The target was a DUF4178 domain-containing protein from Flavobacteriaceae.

Target sequence: MFGKKEIFKLDKLKEGFTFKLKKAIWRISEIAEYDWNGDGRSIEYILKSEKSEEAFLEVEVLKGDYEIYFSKAISLDDYILRDAINTEEVIVFNDQFFLEEHYKGAYKNLTNRGSWENLKSYMFYNKSDDVLTIEDWGDGKYEVFYGEEIKTKSIKKITPN

Starting minibinder sequence: MRRLRKLIDALVRIIDRSERDFRRIIREGGGDNPEAIREAAERLIARVARQLRKVVKYLEALQ

In silico complex, binder last:
Amino acid sequence: MFGKKEIFKLDKLKEGFTFKLKKAIWRISEIAEYDWNGDGRSIEYILKSEKSEEAFLEVEVLKGDYEIYFSKAISLDDYILRDAINTEEVIVFNDQFFLEEHYKGAYKNLTNRGSWENLKSYMFYNKSDDVLTIEDWGDGKYEVFYGEEIKTKSIKKITPN
Amino acid sequence: MRRLRKLIDALVRIIDRSERDFRRIIREGGGDNPEAIREAAERLIARVARQLRKVVKYLEALQ
């Protein structure tokens, strides 16, 4: 018994789609877009697990490949975040992170038909290539994510709604 | 081209950071701490390799 497998483009998934990643099944609840003012564009999927955990999958398309990050939001005090941005380093979970990349751009939630909102993003890496991302939304508002780059093949069993 | 410039800027940033780390190690412990110097060099190599892989991935995507 043979059938053709559907091949899904990772940047073209829709709300309600599910997939397997990190030993869990994730459902896309919302879709958003980053626009980094000529330094890149990416799609973000806001994910919910079977246990109602939230996670984020950010996908940037390169010709013939993808750059993919999987992360979860964490909470750190604002003064730690401001100090990390100023000194370009931070200790989180007993590990040293160093700032390597930063971008200025905007974000729009496509599912909720939101407006474009400006932000700066600062990506810190530790020795294991974990990624700590600090997003500065202005007016003292920060969001922080802990995650890693993953390979396309880690995303399995993509299933439409 | 903007993305490549950003990746190269990140590489330069890593090198500049590592140079500051080496100066700090020498200032704080002098030249008699070879293990601290070795650890700093290993971190530099790992960071450079990571960014070079990103540069290679980007250049391959342009082909």
């Amino acid at each position: 018994m043979f059938g053709k497998k559907e091949i899904f483009k990772l940047d073209k998934l829709k709300e309600g789609f599910t997939f397997k990643l990190k030993k869990a099944i994730w459902r896309i609840s919302e879709i958003a877009e980053y626009d980094w003012n000529g330094d890149g564009r990416s799609i973000e999927y806001i994910l919910k697990s079977e246990k109602s955990e939230e996670a984020f999958l950010e996908v940037e398309v390169l010709k013939g490949d993808y750059e993919i990050y999987f992360s979860k939001a964490i909470s750190l005090d604002d003064y730690i975040l401001r100090d990390a941005i100023n000194t370009e380093e931070v200790i989180v979970f007993n590990d040293q992170f160093f700032l390597e990349e930063h971008y200025k751009g905007a974000y729009k939630n496509l599912t909720n038909r939101g407006s474009w909102e400006n932000l700066k993003s600062y990506m810190f890496y530790n020795k294991s290539d974990d990624v700590l991302t600090i997003e500065d939304w202005g007016d003292g508002k920060y969001e922080v994510f802990y995650g890693e780059e993953i390979k396309t093949k880690s995303i399995k069993k993509i299933t439409p709604n | 081209m903007r993305r490549l410039r950003k990746l190269i800027d990140a590489l330069v940033r890593i090198i500049d950071r590592s140079e500051r780390d080496f100066r700090r190690i020498i200032r704080e412990g002098g030249g008699d701490n070879p293990e601290a110097i070795r650890e700093a060099a290993e971190r530099l190599i790992a960071r450079v390799a990571r960014q070079l892989r990103k540069v290679v991935k980007y250049l391959e995507a342009l082909q």

All structures, and all judgments of whether a mutation strengthened, weakened or preserved binding, were computed rather than measured.

## Design 1: R2K

Against the target, the R2K form was predicted to perform on a par with the starting design. The starting design had no reliable bound pose, so its contacts could not be compared. In the mutant, Lys2 in helix 1 lay against the target's Gly38, but exchanging one positive side chain for another brought no clear benefit. The starting design remained the parent, the best sequence so far and the basis for the next mutation.

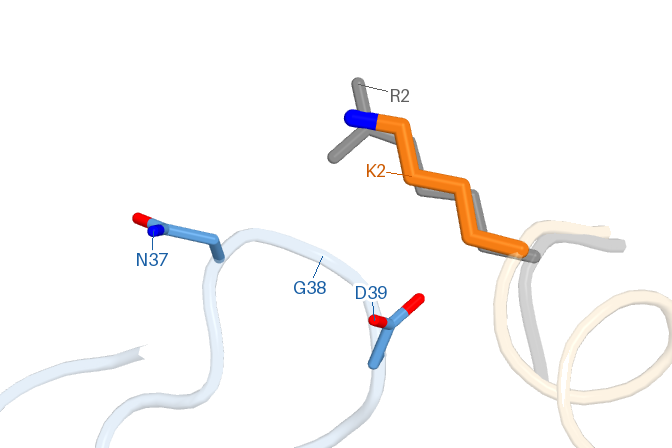
R2K beside target Asn37, Gly38 and Asp39, with the old side chain in gray, the new one in orange and target residues in blue. The close-ups each come from a single predicted structure, whose polar contacts are dashed; the text follows the consensus of the predictions, so the two can differ.

## Design 2: R47G

Predicted binding was greatly enhanced by R47G in helix 2. Whereas the parent could not be placed with confidence, the mutant adopted a pose in which Gly47 just grazed the target's Glu100. An arginine might seem a natural partner for glutamate, but its bulk may have kept the helix from approaching closely, an obstacle that glycine would remove. This design became the parent.

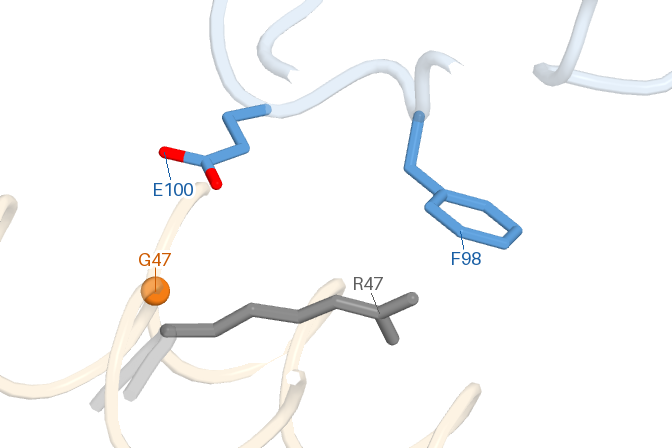
R47G with target Phe98 and Glu100.

## Design 3: K6F and K54E

Expected affinity was severely compromised by K6F with K54E. In the parent, Lys6 in helix 1 rested against target Asp39 and Tyr103 and hydrogen-bonded to the His102 backbone. Binder Lys54 in helix 2 formed salt bridges with target Glu67 and Glu101 and hydrogen bonds with Tyr69 and Tyr125. The mutant had no dependable pose. Reversing a charge beside glutamates was a plausible cause, although its effect could not be separated from that of K6F.

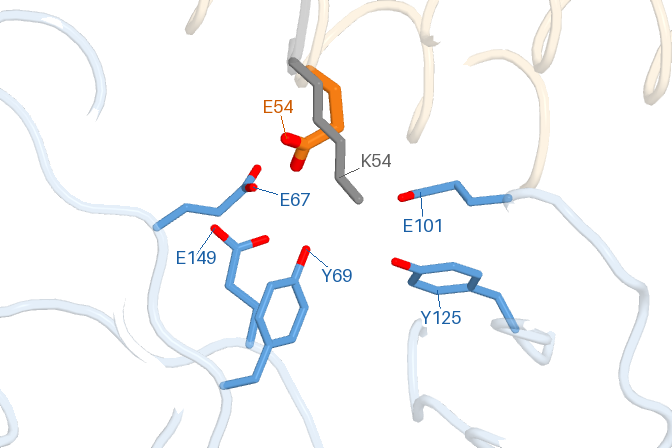
K54E among target Glu67, Tyr69, Glu101, Tyr125 and Glu149.

## Design 4: I37L

Relative to the parent, I37L seemed to leave modelled complex formation unaffected. Neither isoleucine nor leucine at this helix 2 position made a persistent contact with the target, consistent with a conservative exchange away from the interface. The mutation was not kept.

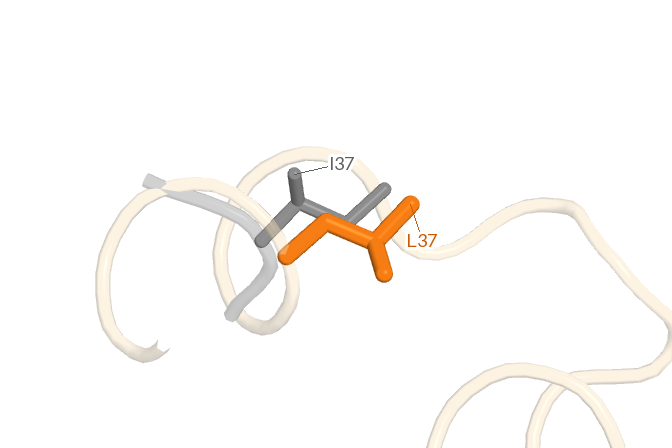
I37L, with no target residue near enough to be drawn.

## Design 5: A10G and R50Q

The form carrying A10G and R50Q was predicted to perform far worse than the parent. Ala10 in helix 1 had only brushed target Glu100 and Glu101. Arg50 in helix 2 had done much more, lying against target Glu100 and Tyr125, forming salt bridges with Glu100 and Asp129, and hydrogen-bonding to the Asn126 backbone. No convincing pose remained. Neutral glutamine cannot form salt bridges and glycine can destabilize a helix, so either mutation could have contributed.

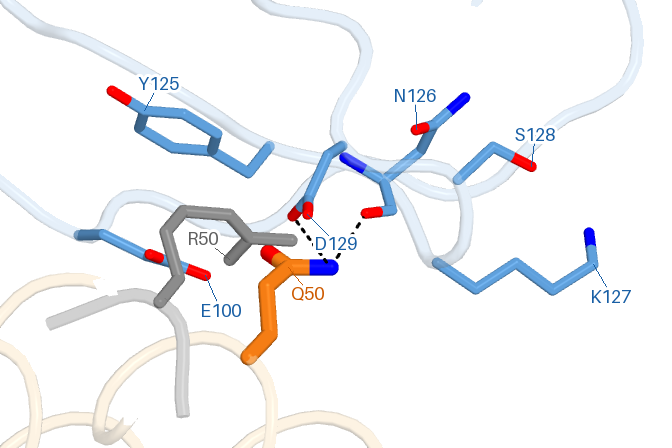
R50Q with target Glu100 and the stretch from Tyr125 to Asp129.

## Design 6: K57A

Computed binding was diminished by K57A. Lys57, late in helix 2, had contacted target Leu62 and Asp65, with a salt bridge to Asp65 and a hydrogen bond to the Tyr66 backbone. Alanine kept only a glancing contact with Leu62. Elsewhere, binder Lys6 gained a salt bridge to target Asp39 and binder Lys54 settled against target Glu67, but these gains apparently did not replace the lost polar interactions.

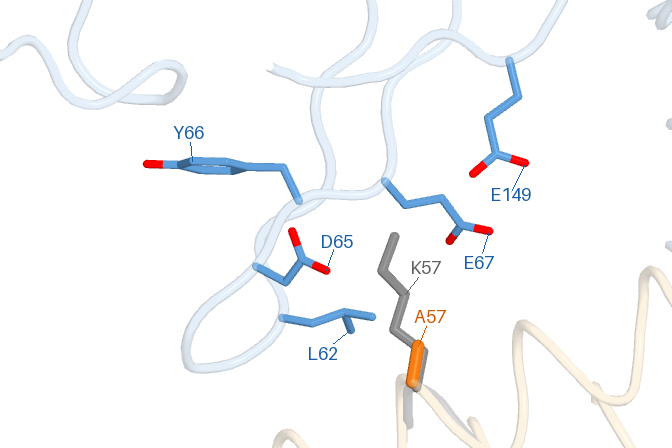
K57A near target Leu62, Asp65, Tyr66, Glu67 and Glu149.

## Design 7: A10M and R50Q

For A10M with R50Q, predicted affinity fell sharply. The binder could no longer be placed reliably, leaving no evidence that methionine improved on the light contact of Ala10 with target Glu100 and Glu101. Both a smaller and a larger residue at position 10 had now fared badly alongside R50Q. This suggested, without proving, that the shared loss of binder Arg50 and its salt bridges was responsible.

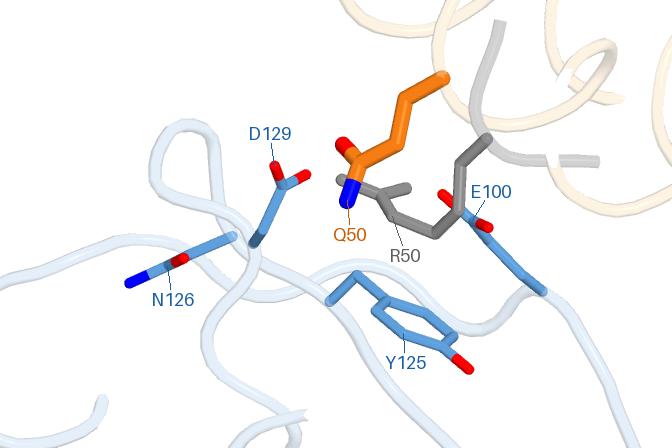
R50Q laid onto the earlier design's pose, with target Glu100, Tyr125, Asn126 and Asp129.

## Design 8: I45S

In the predictions, I45S appeared neither to favor nor to disfavor complex formation. This helix 2 position had no lasting target contact before or after the mutation, which may explain why a small polar residue could replace a hydrophobic one. A backbone hydrogen bond between binder Gln63 and target Lys63 disappeared at no evident cost. The parent was retained.

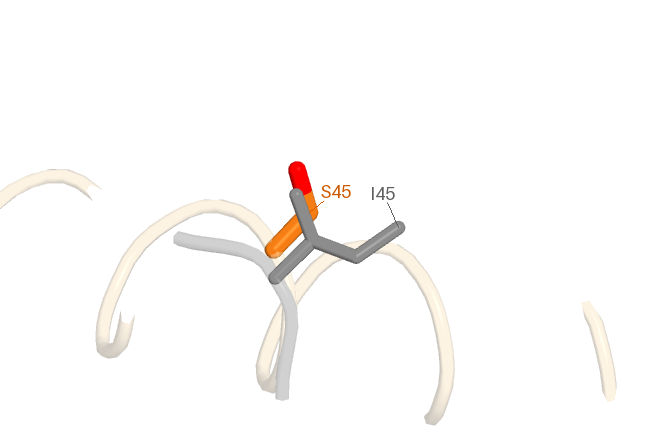
I45S, with no target residue within drawing distance.

## Design 9: R50H

The R50H form was expected to bind far less well than the parent. The arginine's network with target Glu100, Tyr125, Asn126 and Asp129 gave way to an uncertain pose. Histidine is shorter and mostly uncharged at neutral pH, so it probably could not bridge the acidic side chains. As a lone mutation, it showed that replacing binder Arg50 could be enough to disrupt the modelled complex.

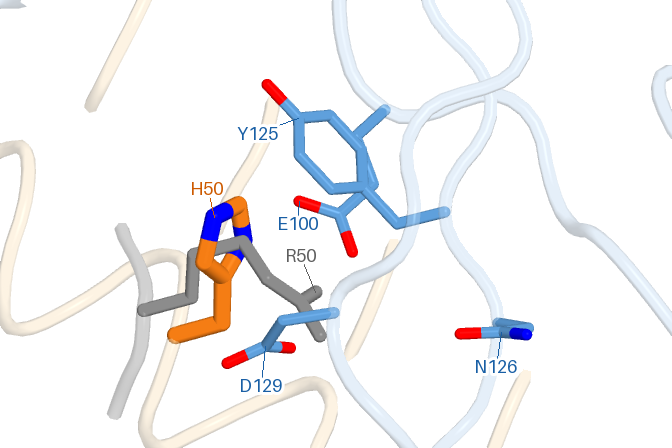
R50H beside target Glu100, Tyr125, Asn126 and Asp129.

## Design 10: R50E and K54L

Modelled binding was greatly diminished by R50E with K54L. The parent's salt bridges from these helix 2 positions, to target Glu100 and Asp129 and to Glu67 and Glu101 respectively, were lost, and the binder took a different pose. There, binder Glu50 sat near the like charge of target Glu88, while binder Leu54 lay against target Leu99 and Glu100. Hydrophobic contact seemed a poor substitute for charge pairing, although the two mutations were not tested apart.

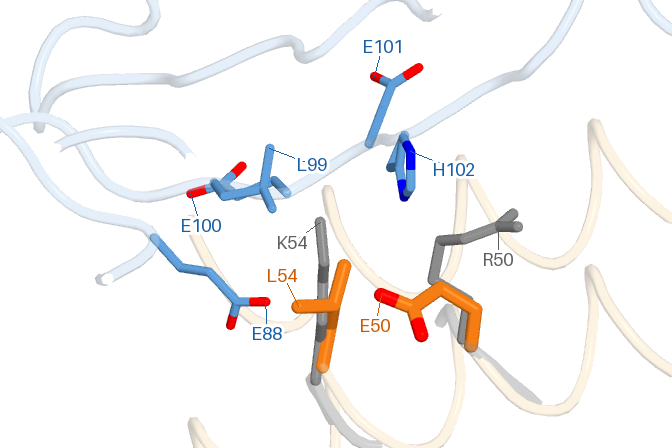
K54L and R50E, with the old binder laid onto the new pose, near target Glu88 and Leu99 to His102.

## Design 11: R13E and Q51E

Predicted affinity was heavily compromised by R13E with Q51E. Arg13 in helix 1 had formed a salt bridge with target Glu88, rested on Leu99 and Glu100, and hydrogen-bonded to His102 and the Glu100 backbone. Gln51 in helix 2 had hydrogen-bonded to target Glu100 and Glu101. The mutant yielded no trustworthy pose. Both mutations introduced negative charge opposite glutamates, making repulsion a likely explanation, with the share of each unknown.

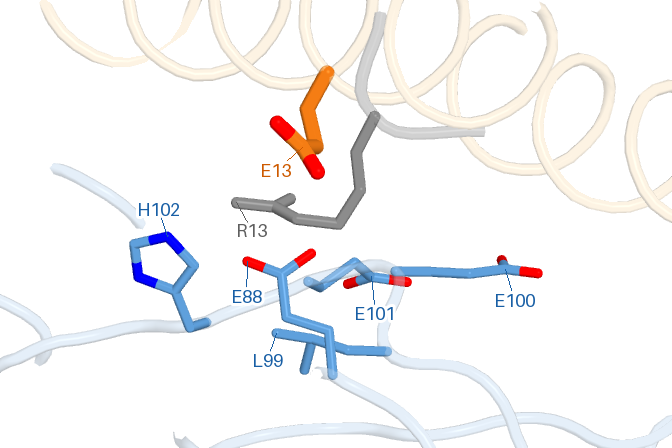
R13E laid onto the earlier design's pose, with target Glu88 and Leu99 to His102.

## Design 12: K6R

Relative to the parent, K6R was predicted to disfavor complex formation. Arginine preserved the lysine's charge and its contacts with target Asp39 and Tyr103, but not the hydrogen bond to the His102 backbone. The compact amino group of lysine may have fitted that site better than the broad, flat guanidinium group of arginine.

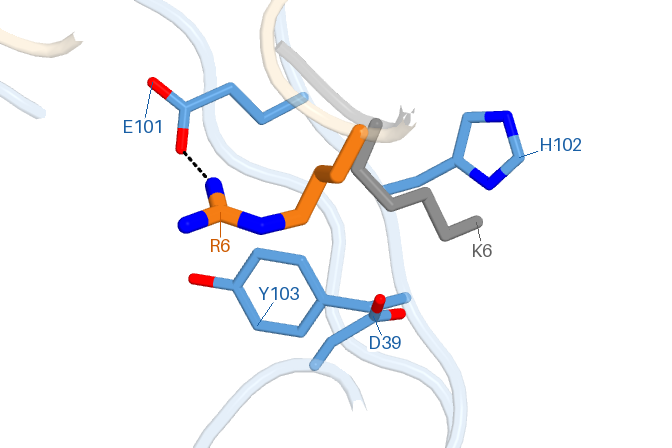
K6R with target Asp39, Glu101, His102 and Tyr103.

## Design 13: R50G

The R50G form performed far worse than the parent in the predictions. Glycine removed the entire side chain that had paired with target Glu100 and Asp129 and lain against Tyr125, and no credible pose emerged. The same substitution had helped at binder position 47, only one helical turn away. Presumably the arginine there had been an obstruction, whereas this one was an anchor.

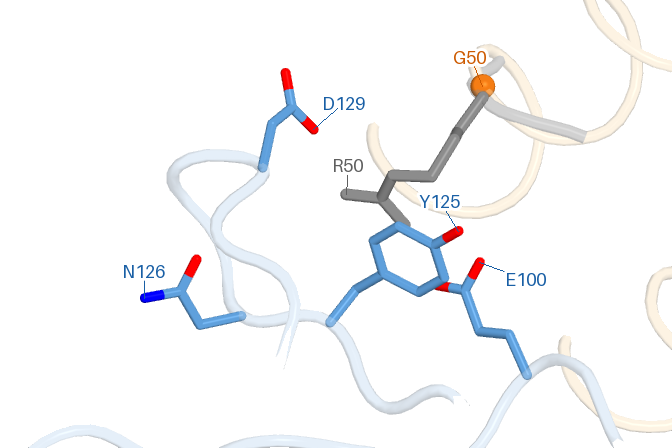
R50G superimposed on the earlier design's pose, beside target Glu100, Tyr125, Asn126 and Asp129.

## Design 14: R50M

Expected binding was much reduced by R50M, and the pose again became uncertain. Methionine is long and flexible and might in principle have mimicked the arginine's contact with target Tyr125, but it offers no charge for Glu100 or Asp129 and no side-chain donor for the Asn126 backbone. Taken together, the replacements at position 50 implied that reach had to be combined with a positive, hydrogen-bonding tip.

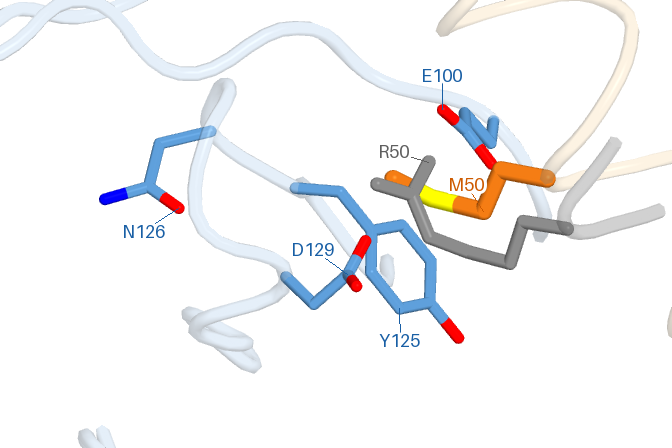
R50M laid onto the earlier design's pose, near target Glu100, Tyr125, Asn126 and Asp129.

## Design 15: R13I

Computed affinity was lower for R13I. Isoleucine still lay against target Glu100 but lacked the arginine's salt bridge to Glu88 and its hydrogen bonds to His102 and the Glu100 backbone. Binder Arg20 picked up a salt bridge to target Glu88, while binder Lys57 and Gln63 lost their polar links to target Asp65 and Lys63, respectively. Nonpolar contact apparently fulfilled only part of the role of position 13.

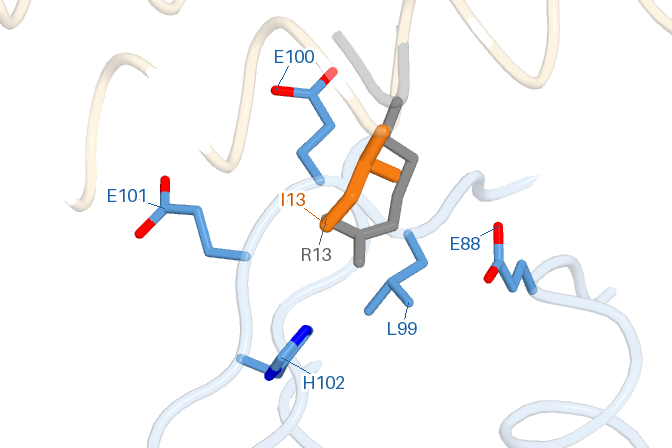
R13I beside target Glu88, Leu99, Glu100, Glu101 and His102.

## Design 16: R13Y and R53L

Together, R13Y and R53L seemed to disfavor the modelled complex. Binder Tyr13 contacted target Glu88, Leu99, Glu100 and His102, but offered Glu88 a hydrogen bond in place of a salt bridge. Position 53 in helix 2 had no consistent target contact in either design. Contacts also shifted along helix 1, where Arg3 gained target Glu60 and Leu62, Lys6 lost its bond to the target's His102 backbone, and Arg17 left target Phe98. The missing charge at position 13 was a likely cause, though R53L could not be excluded.

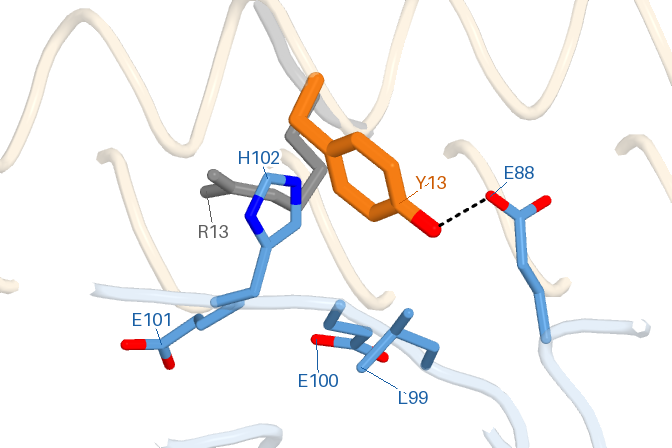
R13Y, with the old binder laid onto the new pose, near target Glu88 and Leu99 to His102.

## Design 17: L7H and Y58Q

The form carrying L7H and Y58Q was predicted to perform better than the parent. Neither Leu7 in helix 1 nor Tyr58 in helix 2 had engaged the target steadily. Now His7 rested against target Glu101, and Gln58 lightly touched target Leu62. Binder Arg3 and Ala10 gained packing against target Tyr103 and Glu100, respectively, and binder Arg17 gained a salt bridge to target Glu89 while losing a hydrogen bond to the Leu99 backbone. Binder Arg13 and Ala61 ceased to pack against target Glu100 and Leu62, respectively.

A polar histidine may have suited the acidic surface better than leucine, but the benefit could not be assigned to either mutation alone. Both were carried forward with R47G in the new parent.

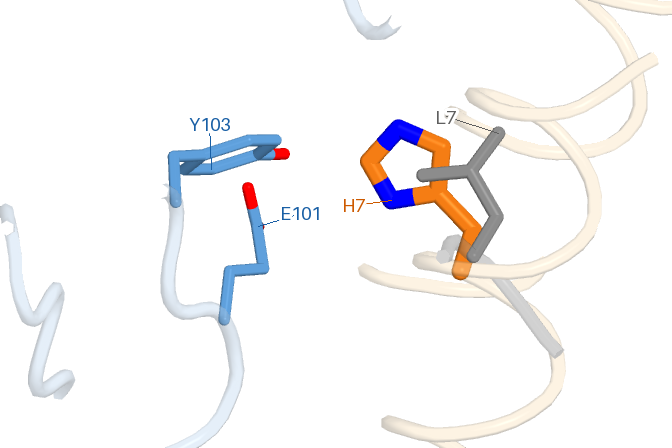
L7H with target Glu101 and Tyr103.

## Design 18: R17K and D21R

Predicted binding was weakened by R17K with D21R, both in helix 1. Arg17 had lain against target Glu88 and Phe98, formed salt bridges with Glu88 and Glu89, and hydrogen-bonded to the Glu88 backbone. Lysine retained only the packing and salt bridge with Glu88. Binder Arg21 grazed target Phe98, where Asp21 had made no stable contact. Binder Arg43 gained interactions with target Asp95 and Gln96, but binder Ala10 and Arg13 lost contacts. Extra positive charge apparently did not compensate for these losses.

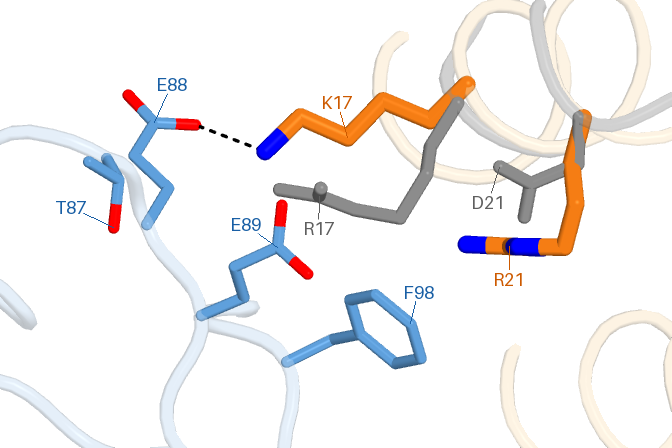
R17K and D21R near target Thr87, Glu88, Glu89 and Phe98.

## Design 19: R17K

Expected affinity was also compromised by R17K alone. This time the lysine kept the salt bridge with target Glu89 and the contact with Phe98 but let go of Glu88, and binder Lys6 lost its hydrogen bond to the target's His102 backbone. In both designs lysine served one glutamate or the other, suggesting that the wider head of arginine was needed to span them. The parent was retained.

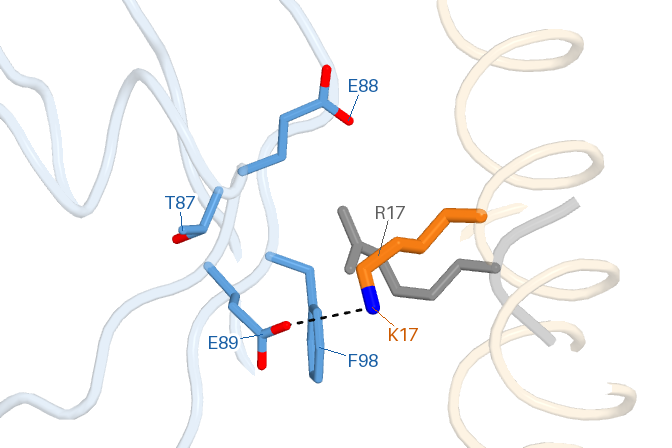
R17K beside target Thr87, Glu88, Glu89 and Phe98.

## The final design and the target's preferences

The best design overall was design 17, which combined R47G, L7H and Y58Q. It had a confidently modelled interface and was predicted to bind far better than the starting design.

Final sequence: MRRLRKHIDALVRIIDRSERDFRRIIREGGGDNPEAIREAAERLIAGVARQLRKVVKQLEALQ

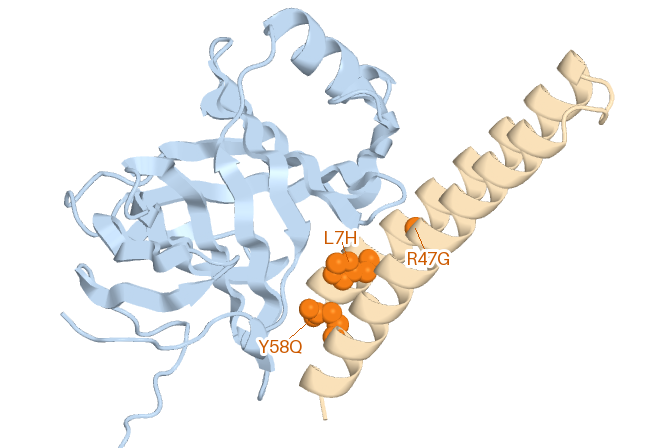
The whole final complex, with the target in pale blue, the binder in pale orange and the side chains that differ from the start as orange spheres.

The predictions favored a binder that presented long, positive side chains from both helices to an acidic target surface made largely of strands. The strongest case was binder Arg50, paired with target Glu100 and Asp129, for which no tested replacement was tolerated. Single mutations also supported Arg13 facing target Glu88, Arg17 spanning target Glu88 and Glu89, Lys57 facing target Asp65, and Lys6 reaching the target's His102 backbone. Binder Lys54 and Gln51, which engaged target Glu101 and its neighbors, appeared important but were changed only in pairs of mutations. In the final model, binder Arg2, Arg3 and Arg53 added salt bridges to target Asp39, to Glu60 and Glu67, and to Glu149, respectively.

Positive charge alone was not sufficient. The predictions preferred glycine to arginine at binder position 47, lysine to arginine at 6, and arginine to lysine at 17. They also favored the polar pair His7 and Gln58, and were indifferent to the changes tried at positions 37 and 45, away from the interface. They argued against placing acidic residues opposite the target's glutamates, replacing the charged anchors with neutral side chains, and treating lysine and arginine as interchangeable.